The binder covered a mostly helical surface on a YhcG N-terminal domain-containing protein from Comamonadaceae. One target helix offered a strip of valine, alanine and leucine side chains, broken by an asparagine. Neighbouring helices and loops added aromatic groups, and several arginines and lysines gave parts of the site a positive charge.

Target sequence: MEPTNRAPQPSASSTSGAGAGTPPAGLPNPLLAEVRQLIDAARQRVASAVNAELTQLYWHIGRRISAELLQGQRGTYGQQVAELARQLTADFGKGWSEQQLRHCLRLVDTFPDEQILSTVRREWSWSHLKALIYIEDPLKRDFYLAICRVERWGVRQLQERINPLLVERTAISKKPEAIQTLNAFRP

The starting design, a helical minibinder of 67 residues: QSDLEHMKENADLFALFQDFSDLVEEDESGASIEELLERFLDENGFSDDERKVMYRMLRFFYGDELQ

A model of the two together, with the target as the first chain:
Amino acid sequence: MEPTNRAPQPSASSTSGAGAGTPPAGLPNPLLAEVRQLIDAARQRVASAVNAELTQLYWHIGRRISAELLQGQRGTYGQQVAELARQLTADFGKGWSEQQLRHCLRLVDTFPDEQILSTVRREWSWSHLKALIYIEDPLKRDFYLAICRVERWGVRQLQERINPLLVERTAISKKPEAIQTLNAFRP
Amino acid sequence: QSDLEHMKENADLFALFQDFSDLVEEDESGASIEELLERFLDENGFSDDERKVMYRMLRFFYGDELQ
Repeated sequence: MEPTNRAPQPSASSTSGAGAGTPPAGLPNPLLAEVRQLIDAARQRVASAVNAELTQLYWHIGRRISAELLQGQRGTYGQQVAELARQLTADFGKGWSEQQLRHCLRLVDTFPDEQILSTVRREWSWSHLKALIYIEDPLKRDFYLAICRVERWGVRQLQERINPLLVERTAISKKPEAIQTLNAFRP
Repeated sequence: QSDLEHMKENADLFALFQDFSDLVEEDESGASIEELLERFLDENGFSDDERKVMYRMLRFFYGDELQ
């Protein structure tokens, strides 16, 4: 999670709405600037660690589910995923919706090799990965991964560059969770 | 319990918090970060327990903006 660092391009500025576009450094206090950089670095390390744990967890869950579904009858996959989600939700709580399980399965489809997964899991928020794993063309996906890394795009910028595919999937797949979020705060 | 461990236990909510953070970066209304989070939480149907988790993440990542 690093949006607090934008303007603050944190070298100087606040990334909050109130501080959008401000230079990061405060009034002439090099100590303040250095402390801000330490805080931002700690925030980045926390976000990276959580992203790594989240992505690894989802990958293993998707792997396990995929292995089970391959042993079952193919015509009932949707029902099996929905039922598994209900049981997991009863046991482990909200984070085990059918949508989450679909994301886990898609993640494994996209990164079947765990070594490839480990190269991306620390660098990208789950929201970035969700946008990327639904790109079906692997060359296009690799292109956006590479450019997004170099350009340091936020999720919104990434989604807009993918725009027709991501917006369409969001609007069609379910209640527009992402669209609700985006529309509520879009200018 | 440390903020890191708490976030790992609530990793799905952390993913949603990152969606919120992206919206904060693109907001042009001038609303406070707290006001933006309240709108996000209201519009996405968060429970009381989930709201506590989201606010803890807000304090960790935006604590210097909550004045």

All structures and outcomes described here were computed, and none was measured in an experiment. Each variant was built from and compared with the best design up to that point, called the template.

## Variant 1: I33A and E50P

With I33A in binder helix 2 and E50P in helix 3, predicted binding was weaker. I33 had made no steady target contact, whereas E50 had rested against target K94. The variant could not be placed on the target with confidence. Alanine may have loosened the binder's own packing, or proline may have disturbed helix 3, but the two effects could not be separated.

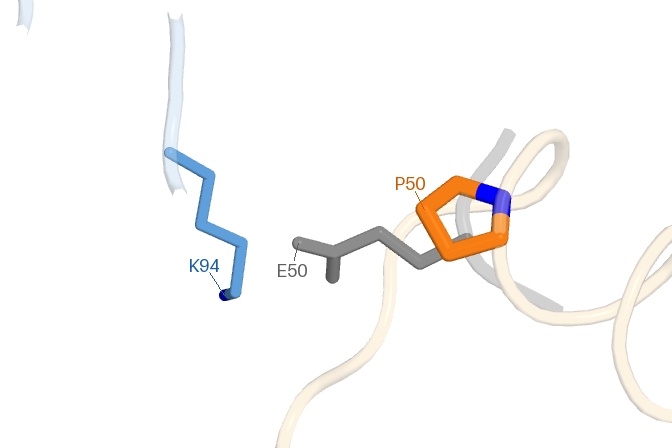
E50P beside target K94, with the variant laid onto the earlier pose, the old side chain in gray, the new in orange and the target in blue. Only one of the repeated predictions is pictured each time, with dashes for its possible hydrogen bonds; a bond that most other predictions lack is treated as absent in the text.

## Variant 2: F14S

The helix 1 swap F14S was expected to hurt binding. Phenylalanine had covered target A47 and V50, and with serine no reliable pose emerged. A small polar side chain probably left this hydrophobic patch without a partner.

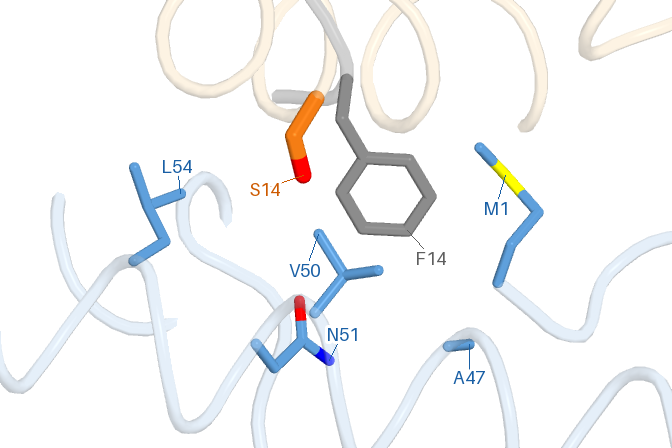
F14S laid onto the earlier pose, near target A47, V50, N51 and L54.

## Variant 3: F60Y

F60Y, in helix 3, left predicted binding about the same, and the template kept phenylalanine. The pose shifted. Tyrosine retained the backbone hydrogen bond to target R43 and the packing against target V46, though it no longer packed against R43. A ring of similar size apparently did much the same job.

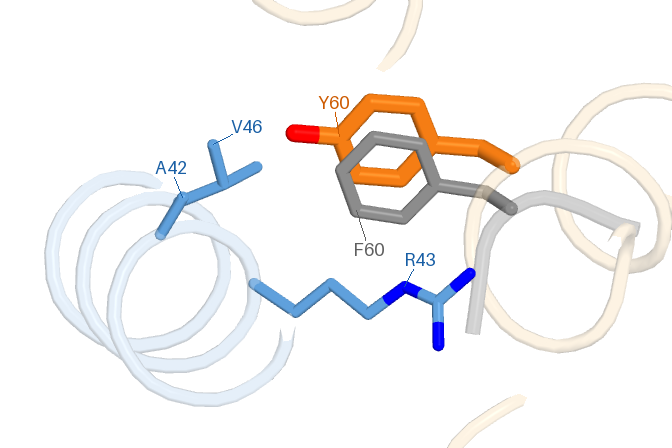
F60Y with target A42, R43 and V46.

## Variant 4: F14Y

Predicted binding was weaker with F14Y. The original ring had lain against target A47 and V50, while the tyrosine variant had no dependable placement. Tyrosine preserves the ring, so aromatic character alone seemed insufficient. Its hydroxyl may have been crowded or costly to bury, which, together with F14S, suggested a preference for a closely fitting nonpolar group.

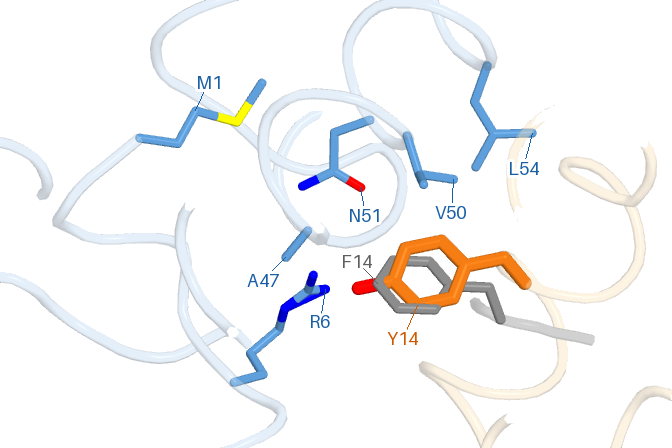
F14Y among target A47, V50, N51 and L54.

## Variant 5: F60W

F60W was expected to hurt. Phenylalanine had contacted target R43 and V46, but with tryptophan the binder's position became uncertain. Since tyrosine had been tolerated, the wider double ring was plausibly too bulky for this spot.

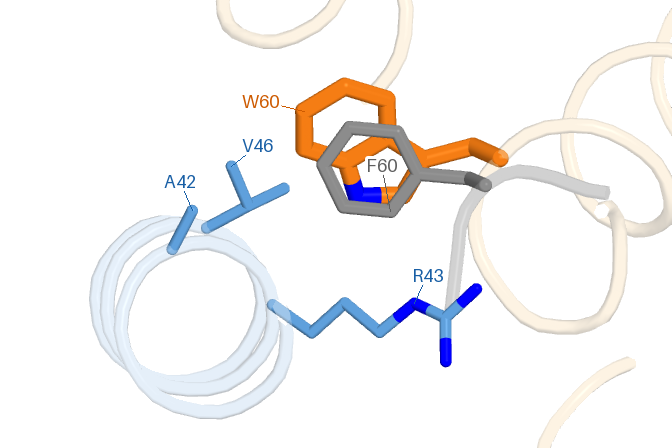
F60W next to target A42, R43 and V46.

## Variant 6: E65D

E65D, near the end of helix 3, made no clear difference to predicted binding and was not kept. Neither acidic side chain held a steady target contact, which may explain why shortening it mattered little. The pose did move, and binder M7 lost its contact with target V50.

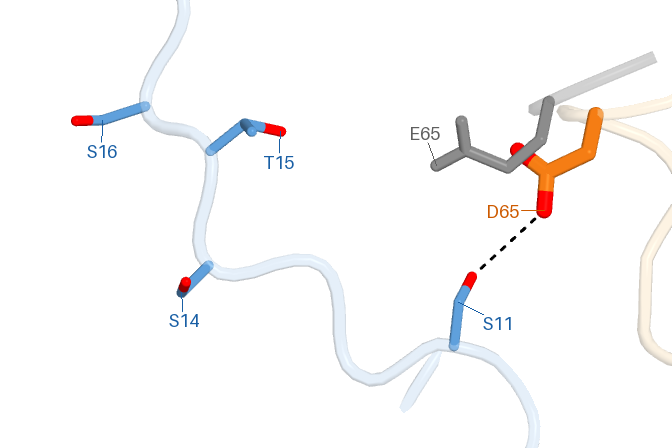
E65D with target S11, S14, T15 and S16.

## Variant 7: S21A and D22L

Together, S21A and D22L in helix 1 made predicted binding much stronger, and both entered the template. S21 had lacked a steady contact, whereas A21 met target F185. Leucine lay against target V155 as aspartate had, replacing a charge beside that nonpolar side chain with a likely better match.

The pose also shifted. Binder A15 moved from target W126 to Y58, binder Q18 stopped packing against target S125, and binder D19 lost its hydrogen bond to target S127. Improved hydrophobic packing may have outweighed those losses, though this variant alone could not divide the credit between the swaps.

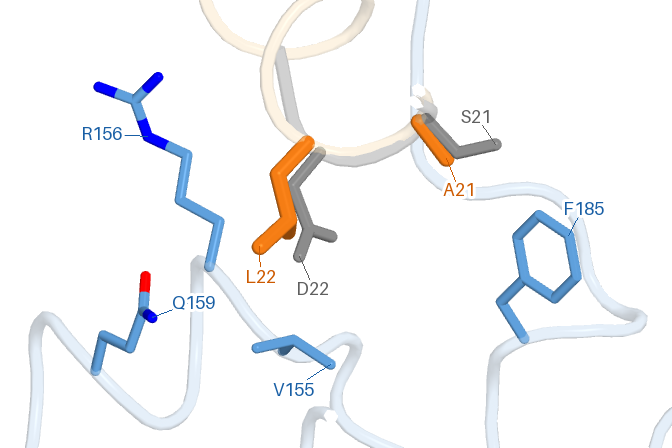
D22L and S21A with target V155, R156, Q159 and F185, the old binder laid onto the new pose.

## Variant 8: M7F

M7F, early in helix 1, was expected to help and was carried forward. Both side chains touched target V46 and V50, so no new partner explained the gain. A broad, rigid ring may have covered the two valines better than flexible methionine did.

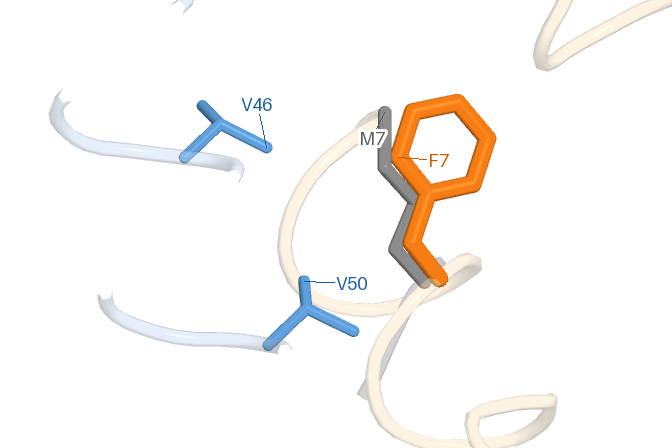
M7F against target V46 and V50.

## Variant 9: L22I

L22I weakened predicted binding. Leucine had sat against target V155, while isoleucine only grazed it and target S127, Q159 and N183. The two side chains are alike in size and hydrophobicity, so shape was the likely cause: isoleucine branches closer to the backbone and presents its bulk differently.

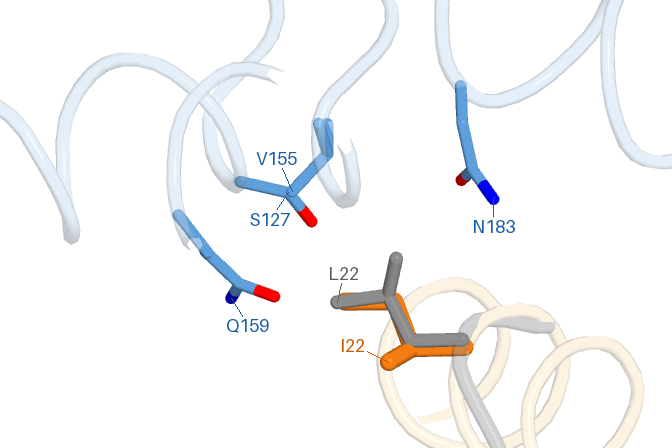
L22I near target S127, V155, Q159 and N183.

## Variant 10: E26R

The charge reversal E26R, at the end of helix 1, was expected to hurt badly. Glutamate had packed against target R156 and formed a salt bridge with it. With arginine, no trustworthy pose was found, consistent with repulsion between two positive side chains.

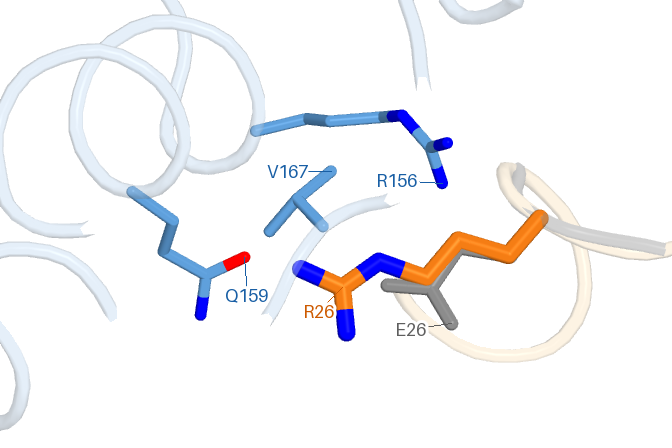
E26R laid onto the earlier pose, with target R156, Q159 and V167.

## Variant 11: Q18R

Predicted binding was far weaker after Q18R in helix 1. Glutamine had hydrogen-bonded to target N51 and S127, including the S127 backbone, and the variant had no convincing placement. An amide both donates and accepts hydrogen bonds. The longer, charged arginine side chain only donates, and probably could not fit the same network.

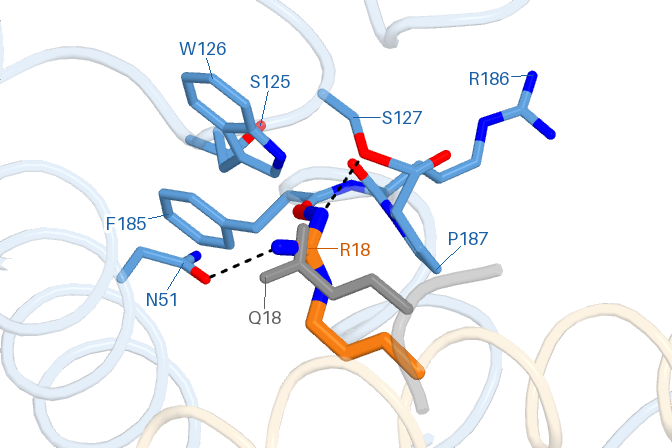
Q18R among target N51, S125, W126, S127 and F185.

## Variant 12: L22Y and E65L

Combining L22Y with E65L gave much weaker predicted binding. Tyrosine kept leucine's contact with target V155, added packing against target H128 and G154, and hydrogen-bonded to H128. E65 had touched target A178 in this template, but L65 found no steady partner.

As the pose shifted, binder Q18 and D19 regained contacts with target S125 and S127, respectively. However, binder F7 lost target V50, and binder A15 lost target L54 and Y58. The large tyrosine may have levered helix 1 away from the hydrophobic strip, although E65L could also have contributed.

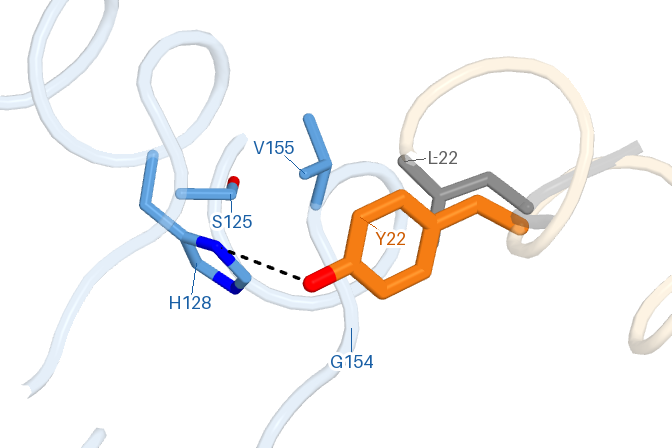
L22Y with target S125, H128, G154 and V155, the old binder laid onto the new pose.

## Variant 13: A21S

Restoring serine through A21S left predicted binding essentially unchanged, so alanine stayed. In this template A21 only brushed target L182 and N183. Serine made no steady contact, and binder Q18 lost a hydrogen bond to target S127. The tolerance for either residue suggested that D22L had supplied most of the gain in variant 7.

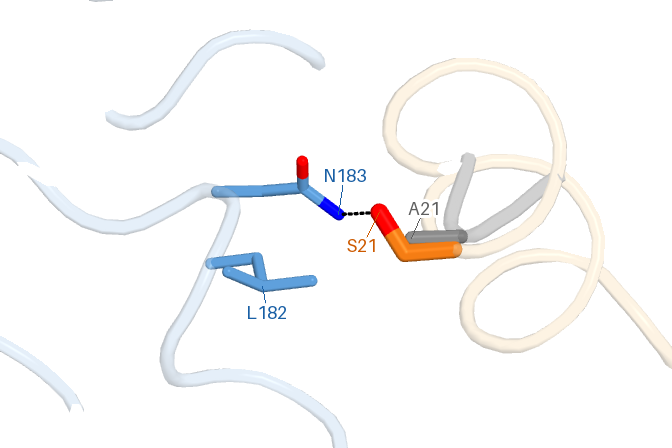
A21S near target L182 and N183.

## Variant 14: D12P

D12P, within helix 1, strengthened predicted binding and joined the template. Aspartate had packed against target W96 and hydrogen-bonded to it. Proline gave up that bond but nestled against target L57, G95 and W96. Elsewhere, binder L22 reached target R156 and binder Y62 reached target L182, while binder A15 lost target Y58.

Proline often disrupts helices because it lacks a backbone amide hydrogen. Here the fit of its compact nonpolar ring seemed to outweigh any such cost.

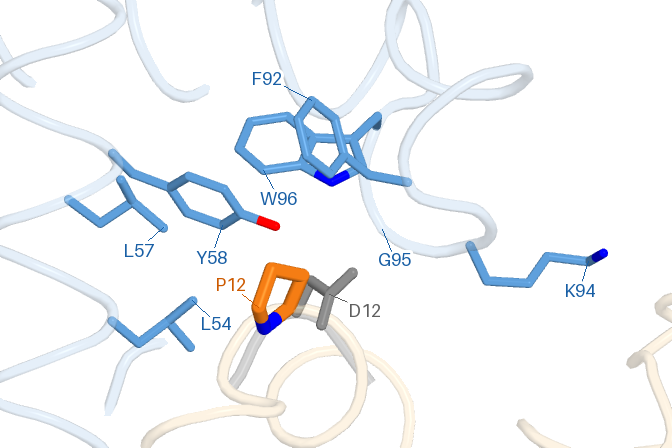
D12P among target L54, L57, Y58, G95 and W96.

## Variant 15: E26Q

E26Q was expected neither to help nor to hurt, and glutamate remained. Glutamine still lay against target R156, without the salt bridge. Binder E28 gained a contact with target K175, and binder L22 lost its contact with R156. The salt bridge thus appeared dispensable, so the damage from E26R more likely came from arginine's charge or bulk.

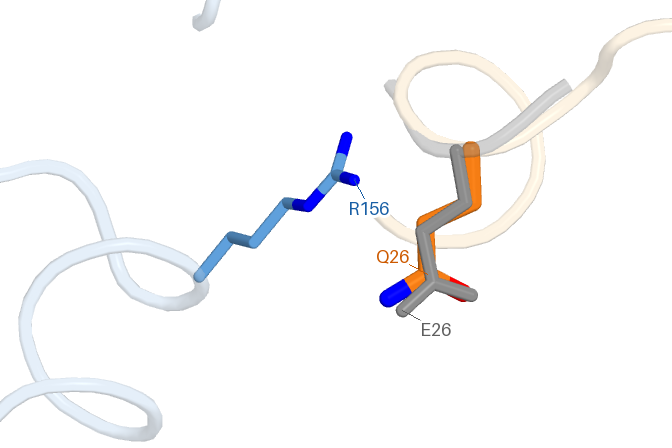
E26Q beside target R156.

## Variant 16: Q18R and L22K

Q18R paired with L22K was expected to hurt severely. Q18 had hydrogen-bonded to target N51 and S127, and L22 had contacted target V155 and R156. The variant could not be positioned reliably. Q18R alone had been very damaging in an earlier template, so the share due to L22K was unknown, although lysine seemed a poor neighbour for valine and arginine.

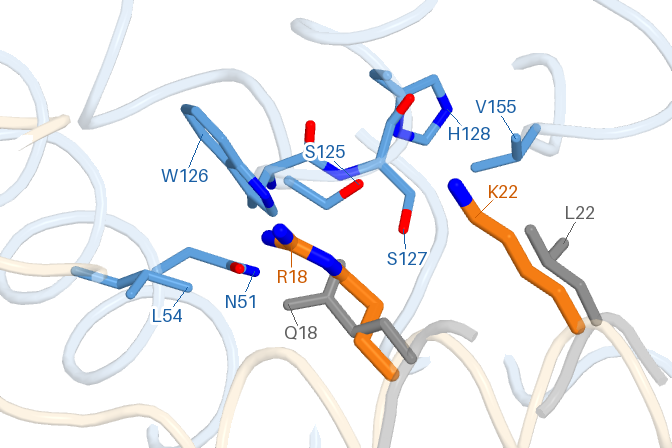
Q18R and L22K laid onto the earlier pose, with target N51, S127, H128 and V155.

## Variant 17: Q18I and F46W

With Q18I in helix 1 and F46W in a binder loop, predicted binding was much weaker. Isoleucine could not make glutamine's hydrogen bonds to target N51 and S127, and only skimmed S127. Tryptophan rested against target K94 as phenylalanine had.

The pose shifted, and binder G45 lost its backbone hydrogen bond to K94. Binder L22 and Y62 also parted from target R156 and L182, respectively. Losing the glutamine network was a plausible cause, but neither swap was tested alone.

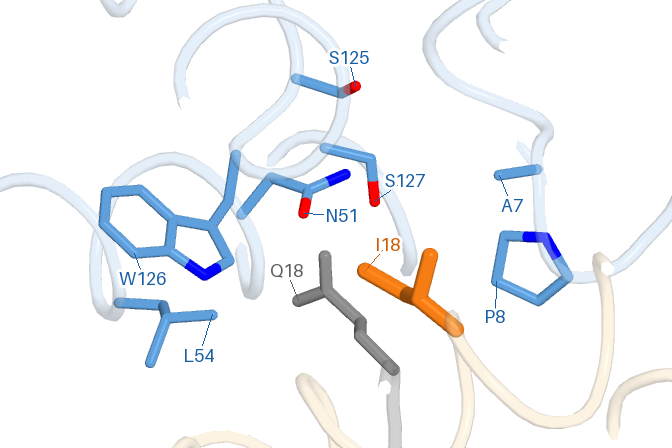
Q18I among target N51, L54, S125, W126 and S127.

## The final template and the target's preferences

The best design was variant 14, carrying M7F, D12P, S21A and D22L. Its predicted binding was far stronger than that of the start, and its interface was modelled with confidence.

Final sequence: QSDLEHFKENAPLFALFQDFALLVEEDESGASIEELLERFLDENGFSDDERKVMYRMLRFFYGDELQ

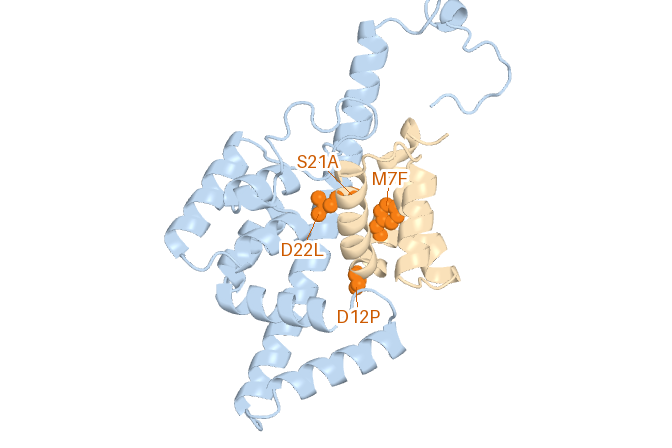
The whole final complex, with the target pale blue, the binder pale orange and the side chains that differ from the start as orange spheres.

The predictions favored a binder whose first helix laid well-fitted nonpolar groups along the target: phenylalanine at 7 over target V46 and V50, proline at 12 against target L57, G95 and W96, phenylalanine at 14 over target A47, V50 and F185, and leucine at 22 against target V155. Amid these, they favored glutamine at 18, hydrogen-bonded to target N51 and S127. On helix 3, position 60 suited phenylalanine or tyrosine beside target R43 and V46.

Binder position 21 accepted alanine or serine, 26 accepted glutamate or glutamine, and 65 accepted either acidic residue. The predictions argued against serine or tyrosine at 14, arginine at 18 or 26, isoleucine at 22 and tryptophan at 60. Isoleucine at 18, tyrosine or lysine at 22 and proline at 50 also looked risky, though each appeared only alongside another swap.